An aspartate sits on a short loop between two helices of the bacterial small ribosomal subunit protein bS20, a negative charge in a chain rich in lysine and arginine. This protein was the target for a 121-residue nanobody.

Target sequence: MPNIKSAKKRVLVSKRRNAENTAKKSRVKTAVKKYNAAIAAGDVALAEQLLPATVSVIDRATSDGVFHPNTAARKKATLCRALDKLKKNA

Starting nanobody: EVQLVESGGGLVQAGGSLRLSCAASGRTSSIAYMGWFRQAPGKERTFVARIVSSTGSTYYADSVKGRFTISRDNAKNTVYLQMNSLKPEDTAIYYCAAAEPTPTYPIIAYWGQGTQVTVSS

All structures and binding outcomes here were predicted by computer, and none was measured. Each mutant was built on the baseline, meaning the best design so far, and compared with it. Mutations always refer to the nanobody, whose binding loops are CDR1, CDR2 and CDR3.

## Mutant 1: T55→E and S57→Y

T55→E and S57→Y put an acid and an aromatic ring in place of small hydroxyl side chains in CDR2. The starting design had no reliable placement on the target, so its contacts were unknown. Predicted affinity for the mutant went down. It could not be placed either, leaving the loss unexplained.

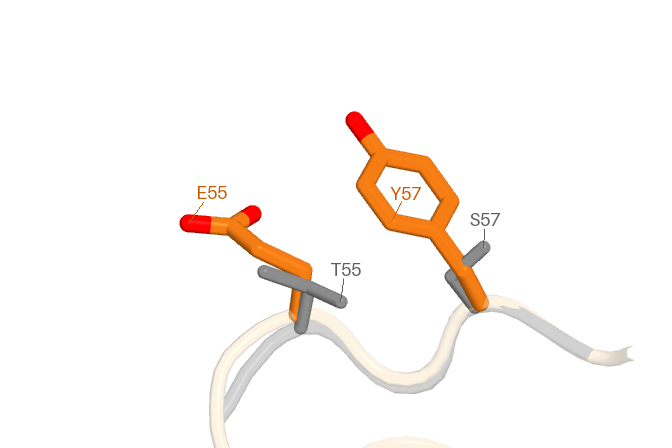
S57→Y and T55→E are shown with the old binder laid onto the new pose, old side chains gray and new ones orange, and no target residue (blue in other close-ups) near enough to draw. Dashes in these pictures mark polar contacts in a single prediction; some don't hold up in repeat predictions, and the text doesn't count them.

## Mutant 2: T104→V and Y105→H

In CDR3, T104→V removed a hydroxyl and Y105→H installed a smaller ring, both at positions with no known partners. Modelled binding dropped. No dependable structure emerged to show why, and both mutations were discarded.

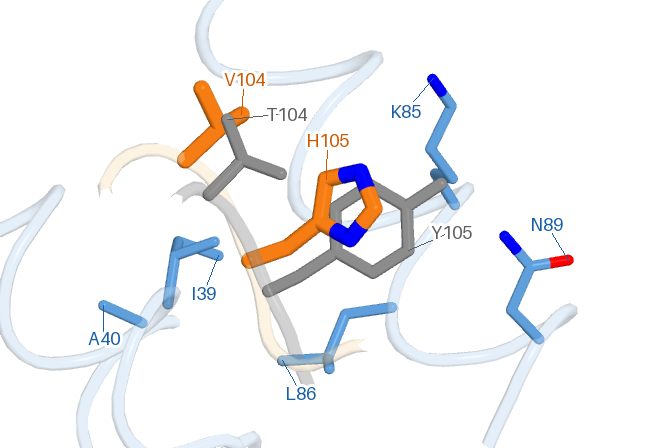
Y105→H and T104→V are shown with target I39, A40, K85, L86 and N89.

## Mutant 3: R50→K and P106→E

R50→K exchanged one positive side chain for another in CDR2, while P106→E replaced a rigid CDR3 proline with a flexible acid. Neither old residue had assignable contacts. With this pair, the nanobody was expected to bind less avidly. Its placement stayed uncertain, and the starting design remained the baseline.

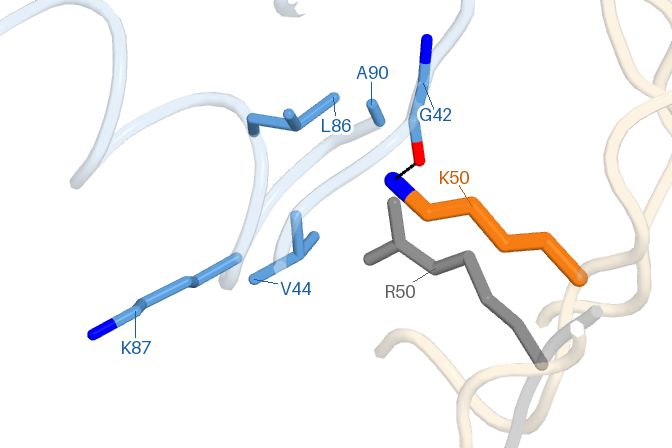
R50→K is shown with target G42, V44, L86, K87 and A90.

## Mutant 4: I31→L and T102→G

I31→L in CDR1 and T102→G in CDR3 replaced two β-branched residues whose contacts were likewise unknown. The predicted binding outcome against the baseline was a gain, and both mutations were carried forward.

The nanobody now settled into a defined position, yet L31 made no consistent contact and G102 only grazed target A40, so their own contacts did not explain the gain. Glycine may have let CDR3 adopt a shape that threonine disfavored, though neither mutation was tested alone.

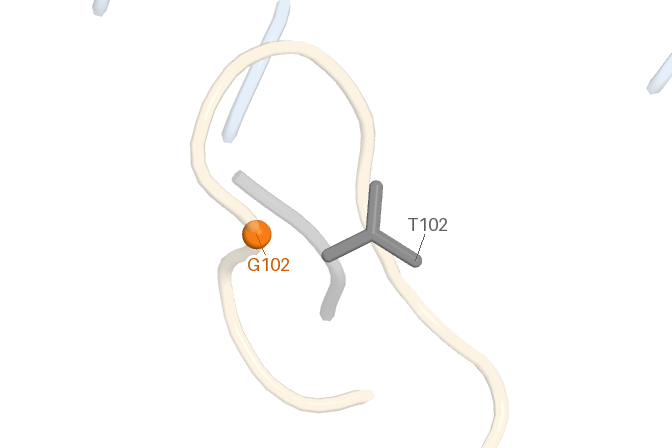
T102→G is shown with no target residue near enough to draw.

## Mutant 5: Y33→I and S57→Y

Y33→I removed a CDR1 ring that brushed target A41 and G42, and S57→Y replaced a serine hydrogen-bonded to target D43, the loop aspartate. Following these mutations, the nanobody was predicted to bind far less tightly. It lost its defined position, and the pair was dropped. Tyrosine may have been too bulky beside the aspartate, or the nanobody may have needed Y33 for its own shape.

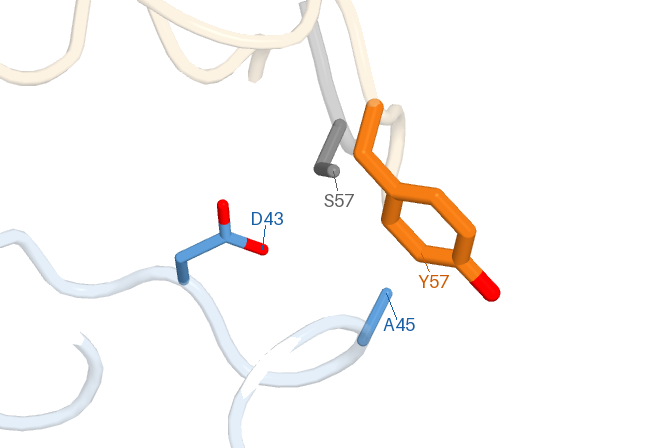
S57→Y is shown with target D43 and A45.

## Mutant 6: T55→V

T55→V swapped a hydroxyl for a methyl group on a CDR2 residue that also hydrogen-bonded to target D43. Predicted affinity went down, and threonine stayed. The new contacts were uncertain, but valine has nearly the shape of threonine and its side chain cannot hydrogen-bond, which pointed to the hydroxyl as the useful feature.

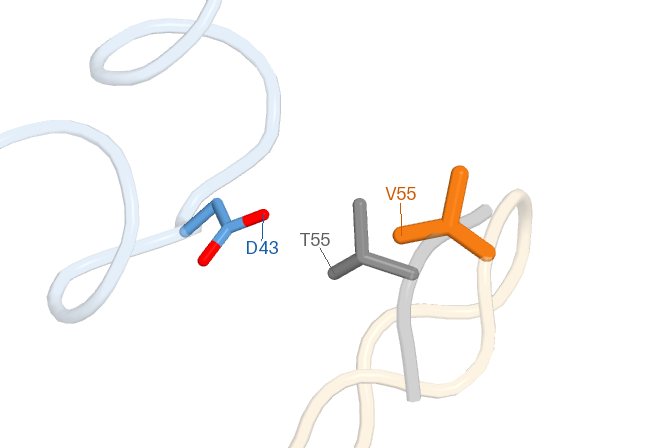
T55→V is shown with target D43.

## Mutant 7: V52→D

V52→D put a negative charge on a CDR2 position that rested against target D43. Computed binding dropped sharply, and the mutation was rejected. No reliable complex remained. Repulsion between neighboring carboxylates was a likely cause, along with the cost of pulling a charged group out of water.

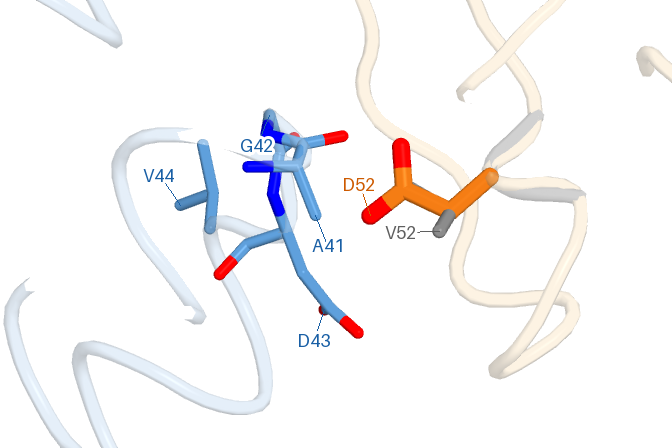
V52→D is laid onto the earlier design's pose, with target A41, G42, D43 and V44.

## Mutant 8: Y33→W and P106→W

Y33→W enlarged the CDR1 ring that skimmed target A41 and G42. P106→W replaced the CDR3 proline nestled against target A40, G42 and L86. With both tryptophans, the nanobody was expected to bind less avidly, and neither was kept. The mutant had no clear placement, perhaps because so large a ring could not fit where the compact proline had sat.

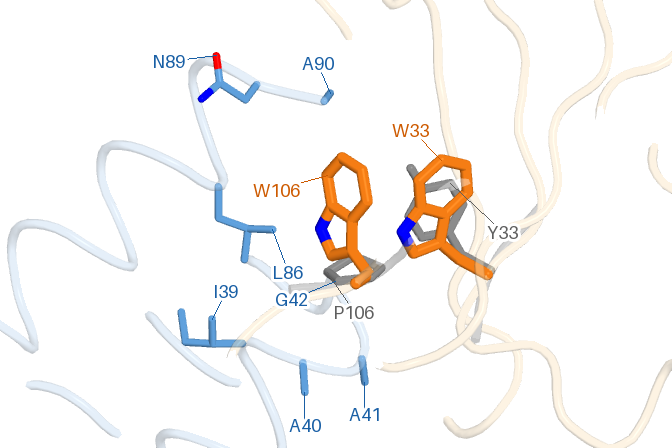
P106→W and Y33→W are shown with target I39, A40, A41, G42, L86, N89 and A90.

## Mutant 9: R50→M and Y105→R

R50→M removed a CDR2 arginine that hydrogen-bonded to the backbone of target G42 and lay against that glycine and target A90. Y105→R replaced a CDR3 ring resting on target I39, A82 and K85. The modelled binding outcome was a large loss, so the baseline stood.

No new contacts could be trusted. Methionine lacks arginine's hydrogen-bond donors, and the new arginine would have brought positive charge near target K85, so either mutation could have been responsible.

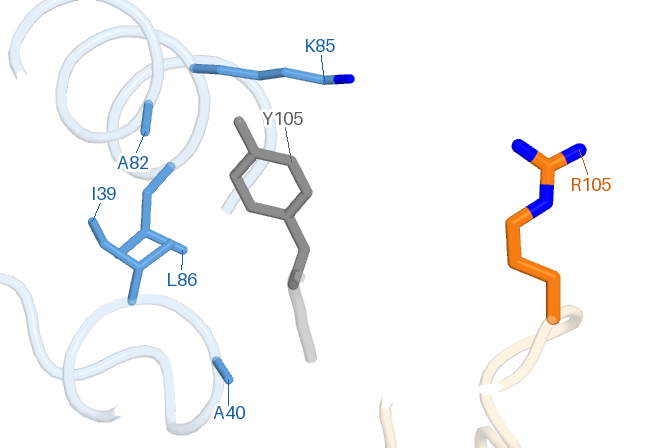
Y105→R is laid onto the earlier design's pose, with target I39, A40, A82, K85 and L86.

## Mutant 10: V52→I and S54→R

In CDR2, V52→I added one carbon to the side chain touching target D43, while S54→R changed a residue with no regular partner. Following these mutations, the nanobody was predicted to bind more tightly, and this mutant became the baseline.

I52 reached target G42 as well as D43, and nanobody P106 gained contact with target A41. R54 still had no regular partner. A snugger fit around isoleucine seemed the likelier cause, although a longer-range effect of the arginine could not be excluded.

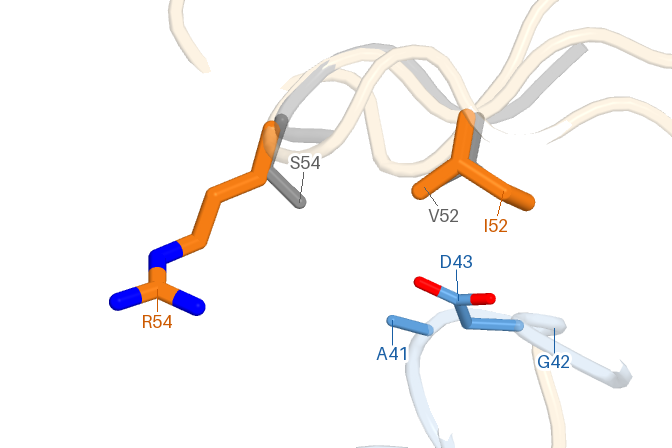
V52→I and S54→R are shown with target A41, G42 and D43.

## Mutant 11: S57→N

S57→N put a somewhat longer amide in place of the CDR2 serine hydrogen-bonded to target D43. Predicted affinity went up, and the mutation joined the baseline. N57 kept a hydrogen bond to the aspartate while also pressing against it and target A45. Asparagine apparently filled spare room without the bulk of the tyrosine tried earlier.

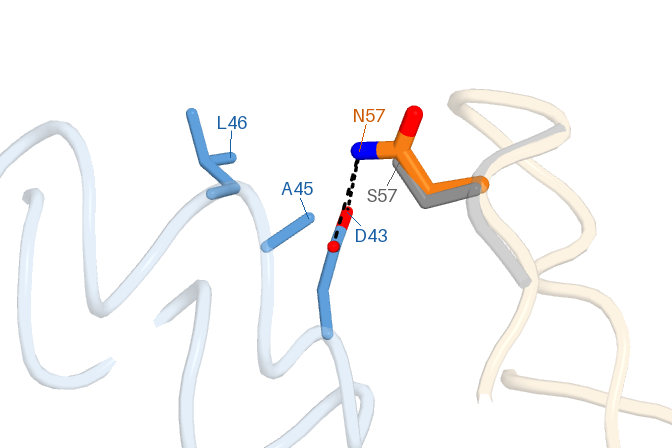
S57→N is shown with target D43, A45 and L46.

## Mutant 12: Y105→S and P106→E

Y105→S removed the CDR3 ring lying across target I39, A82 and K85, and P106→E replaced the proline contacting target A40, A41, G42 and L86. Modelled binding dropped steeply, and both were discarded. The complex was no longer well defined. Losing the ring and adding a charge probably both suited this largely nonpolar patch poorly.

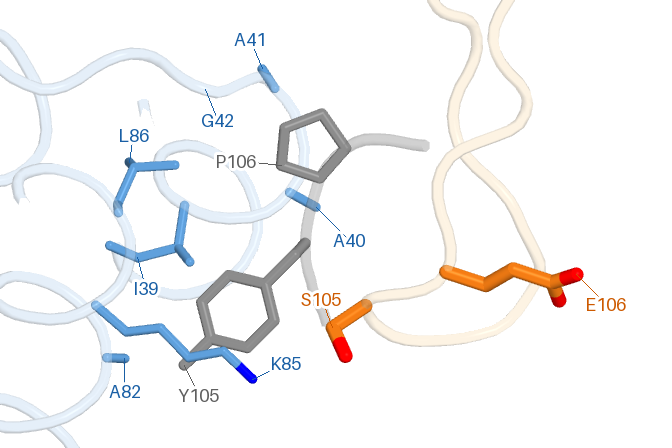
Y105→S and P106→E are laid onto the earlier design's pose, with target I39, A40, A41, G42, A82, K85 and L86.

## Mutant 13: Y105→F and P106→N

At the same patch between the target's helices, Y105→F kept the ring without its hydroxyl, and P106→N introduced a polar amide. With this pair, the nanobody was expected to bind far less avidly, leaving the baseline unchanged. Its position became uncertain. Losing proline was the more drastic chemical change, but a role for the tyrosine hydroxyl remained possible.

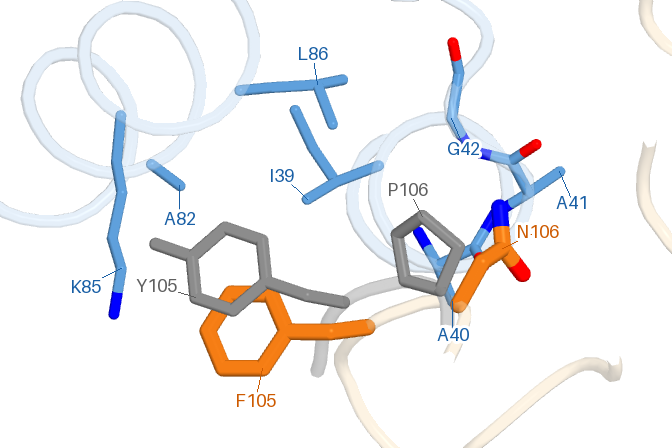
Y105→F and P106→N are laid onto the earlier design's pose, with target I39, A40, A41, G42, A82, K85 and L86.

## Mutant 14: I52→R

I52→R placed a long, positive side chain where isoleucine by now contacted target A41, G42 and D43. Against the baseline, the predicted binding outcome was a large loss, and isoleucine stayed. No dependable structure showed arginine pairing with the aspartate. Since both charges had fared badly here, the position probably called for a close nonpolar fit.

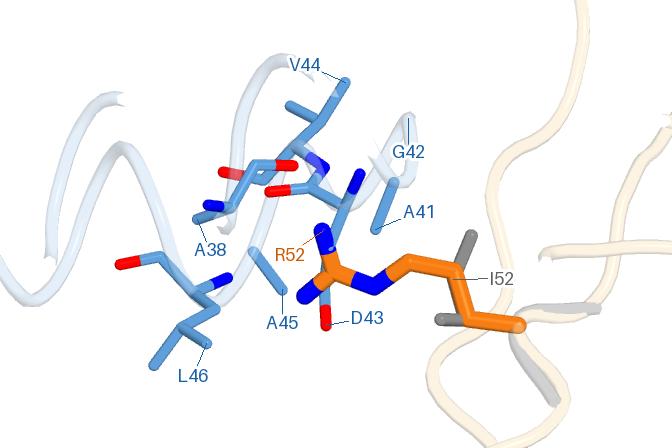
I52→R is laid onto the earlier design's pose, with target A38, A41, G42, D43, V44, A45 and L46.

## Mutant 15: T55→S and T104→D

T55→S trimmed a methyl from a hydrogen-bond partner of target D43. T104→D changed a CDR3 residue whose backbone hydrogen-bonded to that of target A40. Following these mutations, the nanobody was predicted to bind far less tightly, and neither was retained.

S55 kept its hydrogen bond, while D104 traded the backbone bond for a salt bridge to target K85. Nanobody Y105 lost contact with target I39 and A82, and P106 with target L86. The new charge pair may have drawn CDR3 out of place, costing more than it supplied.

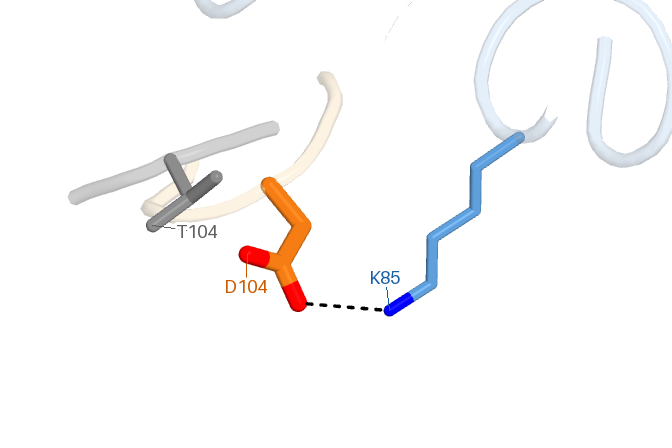
T104→D is shown with target K85.

## Mutant 16: N57→S and G102→T

N57→S and G102→T restored two starting residues. The asparagine had engaged target D43 and A45, whereas the glycine only lightly met target A40. Predicted affinity went down markedly, and the baseline held. The mutant could not be placed reliably. Serine had supported a defined complex earlier, which hinted that G102 mattered, perhaps through loop shape.

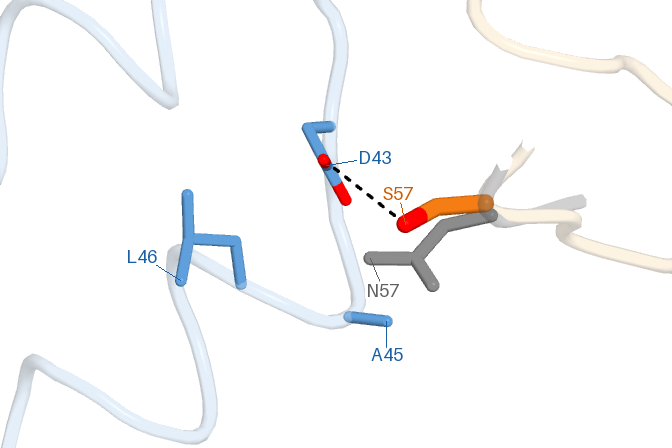
N57→S is shown with target D43, A45 and L46.

## Mutant 17: R50→I and Y59→T

In CDR2, R50→I removed the arginine bonded to the backbone of target G42, and Y59→T removed a ring lying against target V44, K87 and A90. Computed binding dropped heavily, and the pair was rejected. New contacts were unclear, but both shorter side chains probably fell short of the old partners.

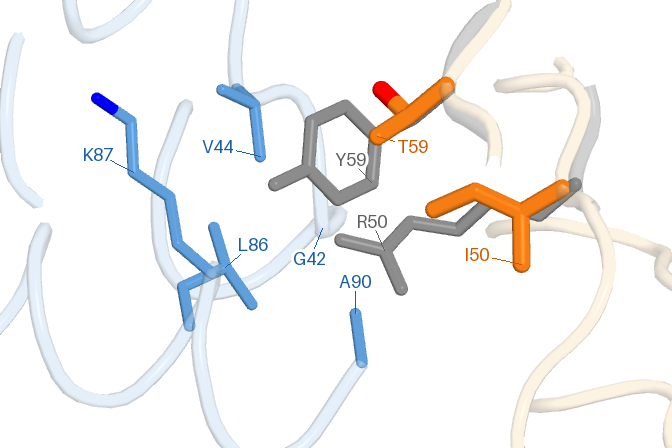
R50→I and Y59→T are laid onto the earlier design's pose, with target G42, V44, L86, K87 and A90.

## Mutant 18: I52→P and P106→I

I52→P changed the CDR2 residue covering target A41, G42 and D43, and P106→I changed the CDR3 residue against target A40, A41, G42 and L86. With this exchange, the nanobody was expected to bind far less avidly, and it was not kept. No clear placement survived. Both positions stayed nonpolar, suggesting that side-chain shape or backbone geometry mattered too.

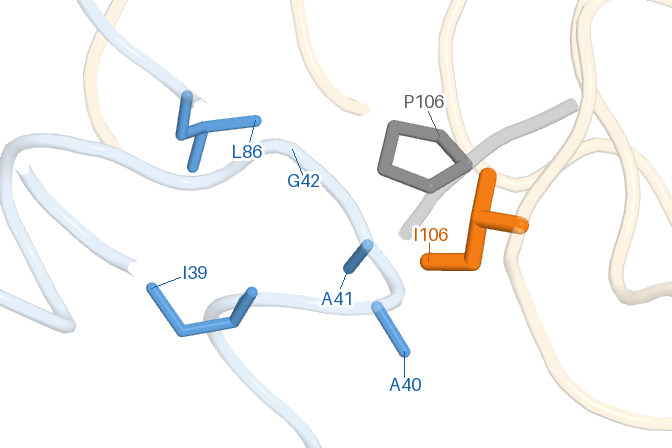
P106→I is laid onto the earlier design's pose, with target I39, A40, A41, G42 and L86.

## The final design and what the predictions favored

The best design was mutant 11, carrying I31→L, V52→I, S54→R, S57→N and T102→G. Its predicted binding was far better than the starting design's, and its interface was modelled with confidence.

Final nanobody: EVQLVESGGGLVQAGGSLRLSCAASGRTSSLAYMGWFRQAPGKERTFVARIISRTGNTYYADSVKGRFTISRDNAKNTVYLQMNSLKPEDTAIYYCAAAEPGPTYPIIAYWGQGTQVTVSS

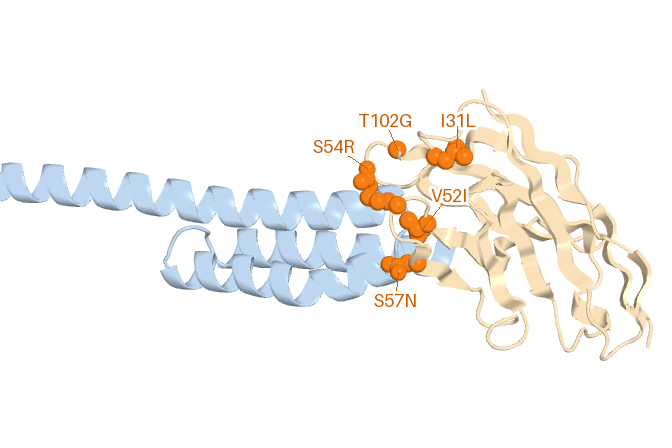
The whole final complex is shown with the target pale blue, the binder pale orange and the side chains that differ from the start as orange spheres.

The predictions favored a binder that gripped the target's G42–D43 loop with CDR2 and covered the adjoining helices with CDR3. Target D43 was best met by small, neutral hydrogen-bonding side chains, threonine at nanobody position 55 and asparagine at 57, with a branched nonpolar residue at 52. Single mutations supported each of these preferences.

Nanobody R50 bonded to the target loop's backbone, and Y59 laid a ring against target V44, K87 and A90. In CDR3, the favored arrangement was a flexible G102, a backbone hydrogen bond from T104, and Y105 and P106 fitted against a mostly nonpolar surface. These positions changed only in double mutants, so their individual contributions were less certain. Nanobody A32 and framework F47 touched target A41 and A90 respectively, but were never varied.

The predictions argued against either charge at nanobody position 52 and against losing the hydroxyl at 55. More tentatively, they disfavored a bulky ring at 57, replacing R50, Y59, Y105 or P106, and gaining a salt bridge to target K85 at the expense of CDR3's close fit.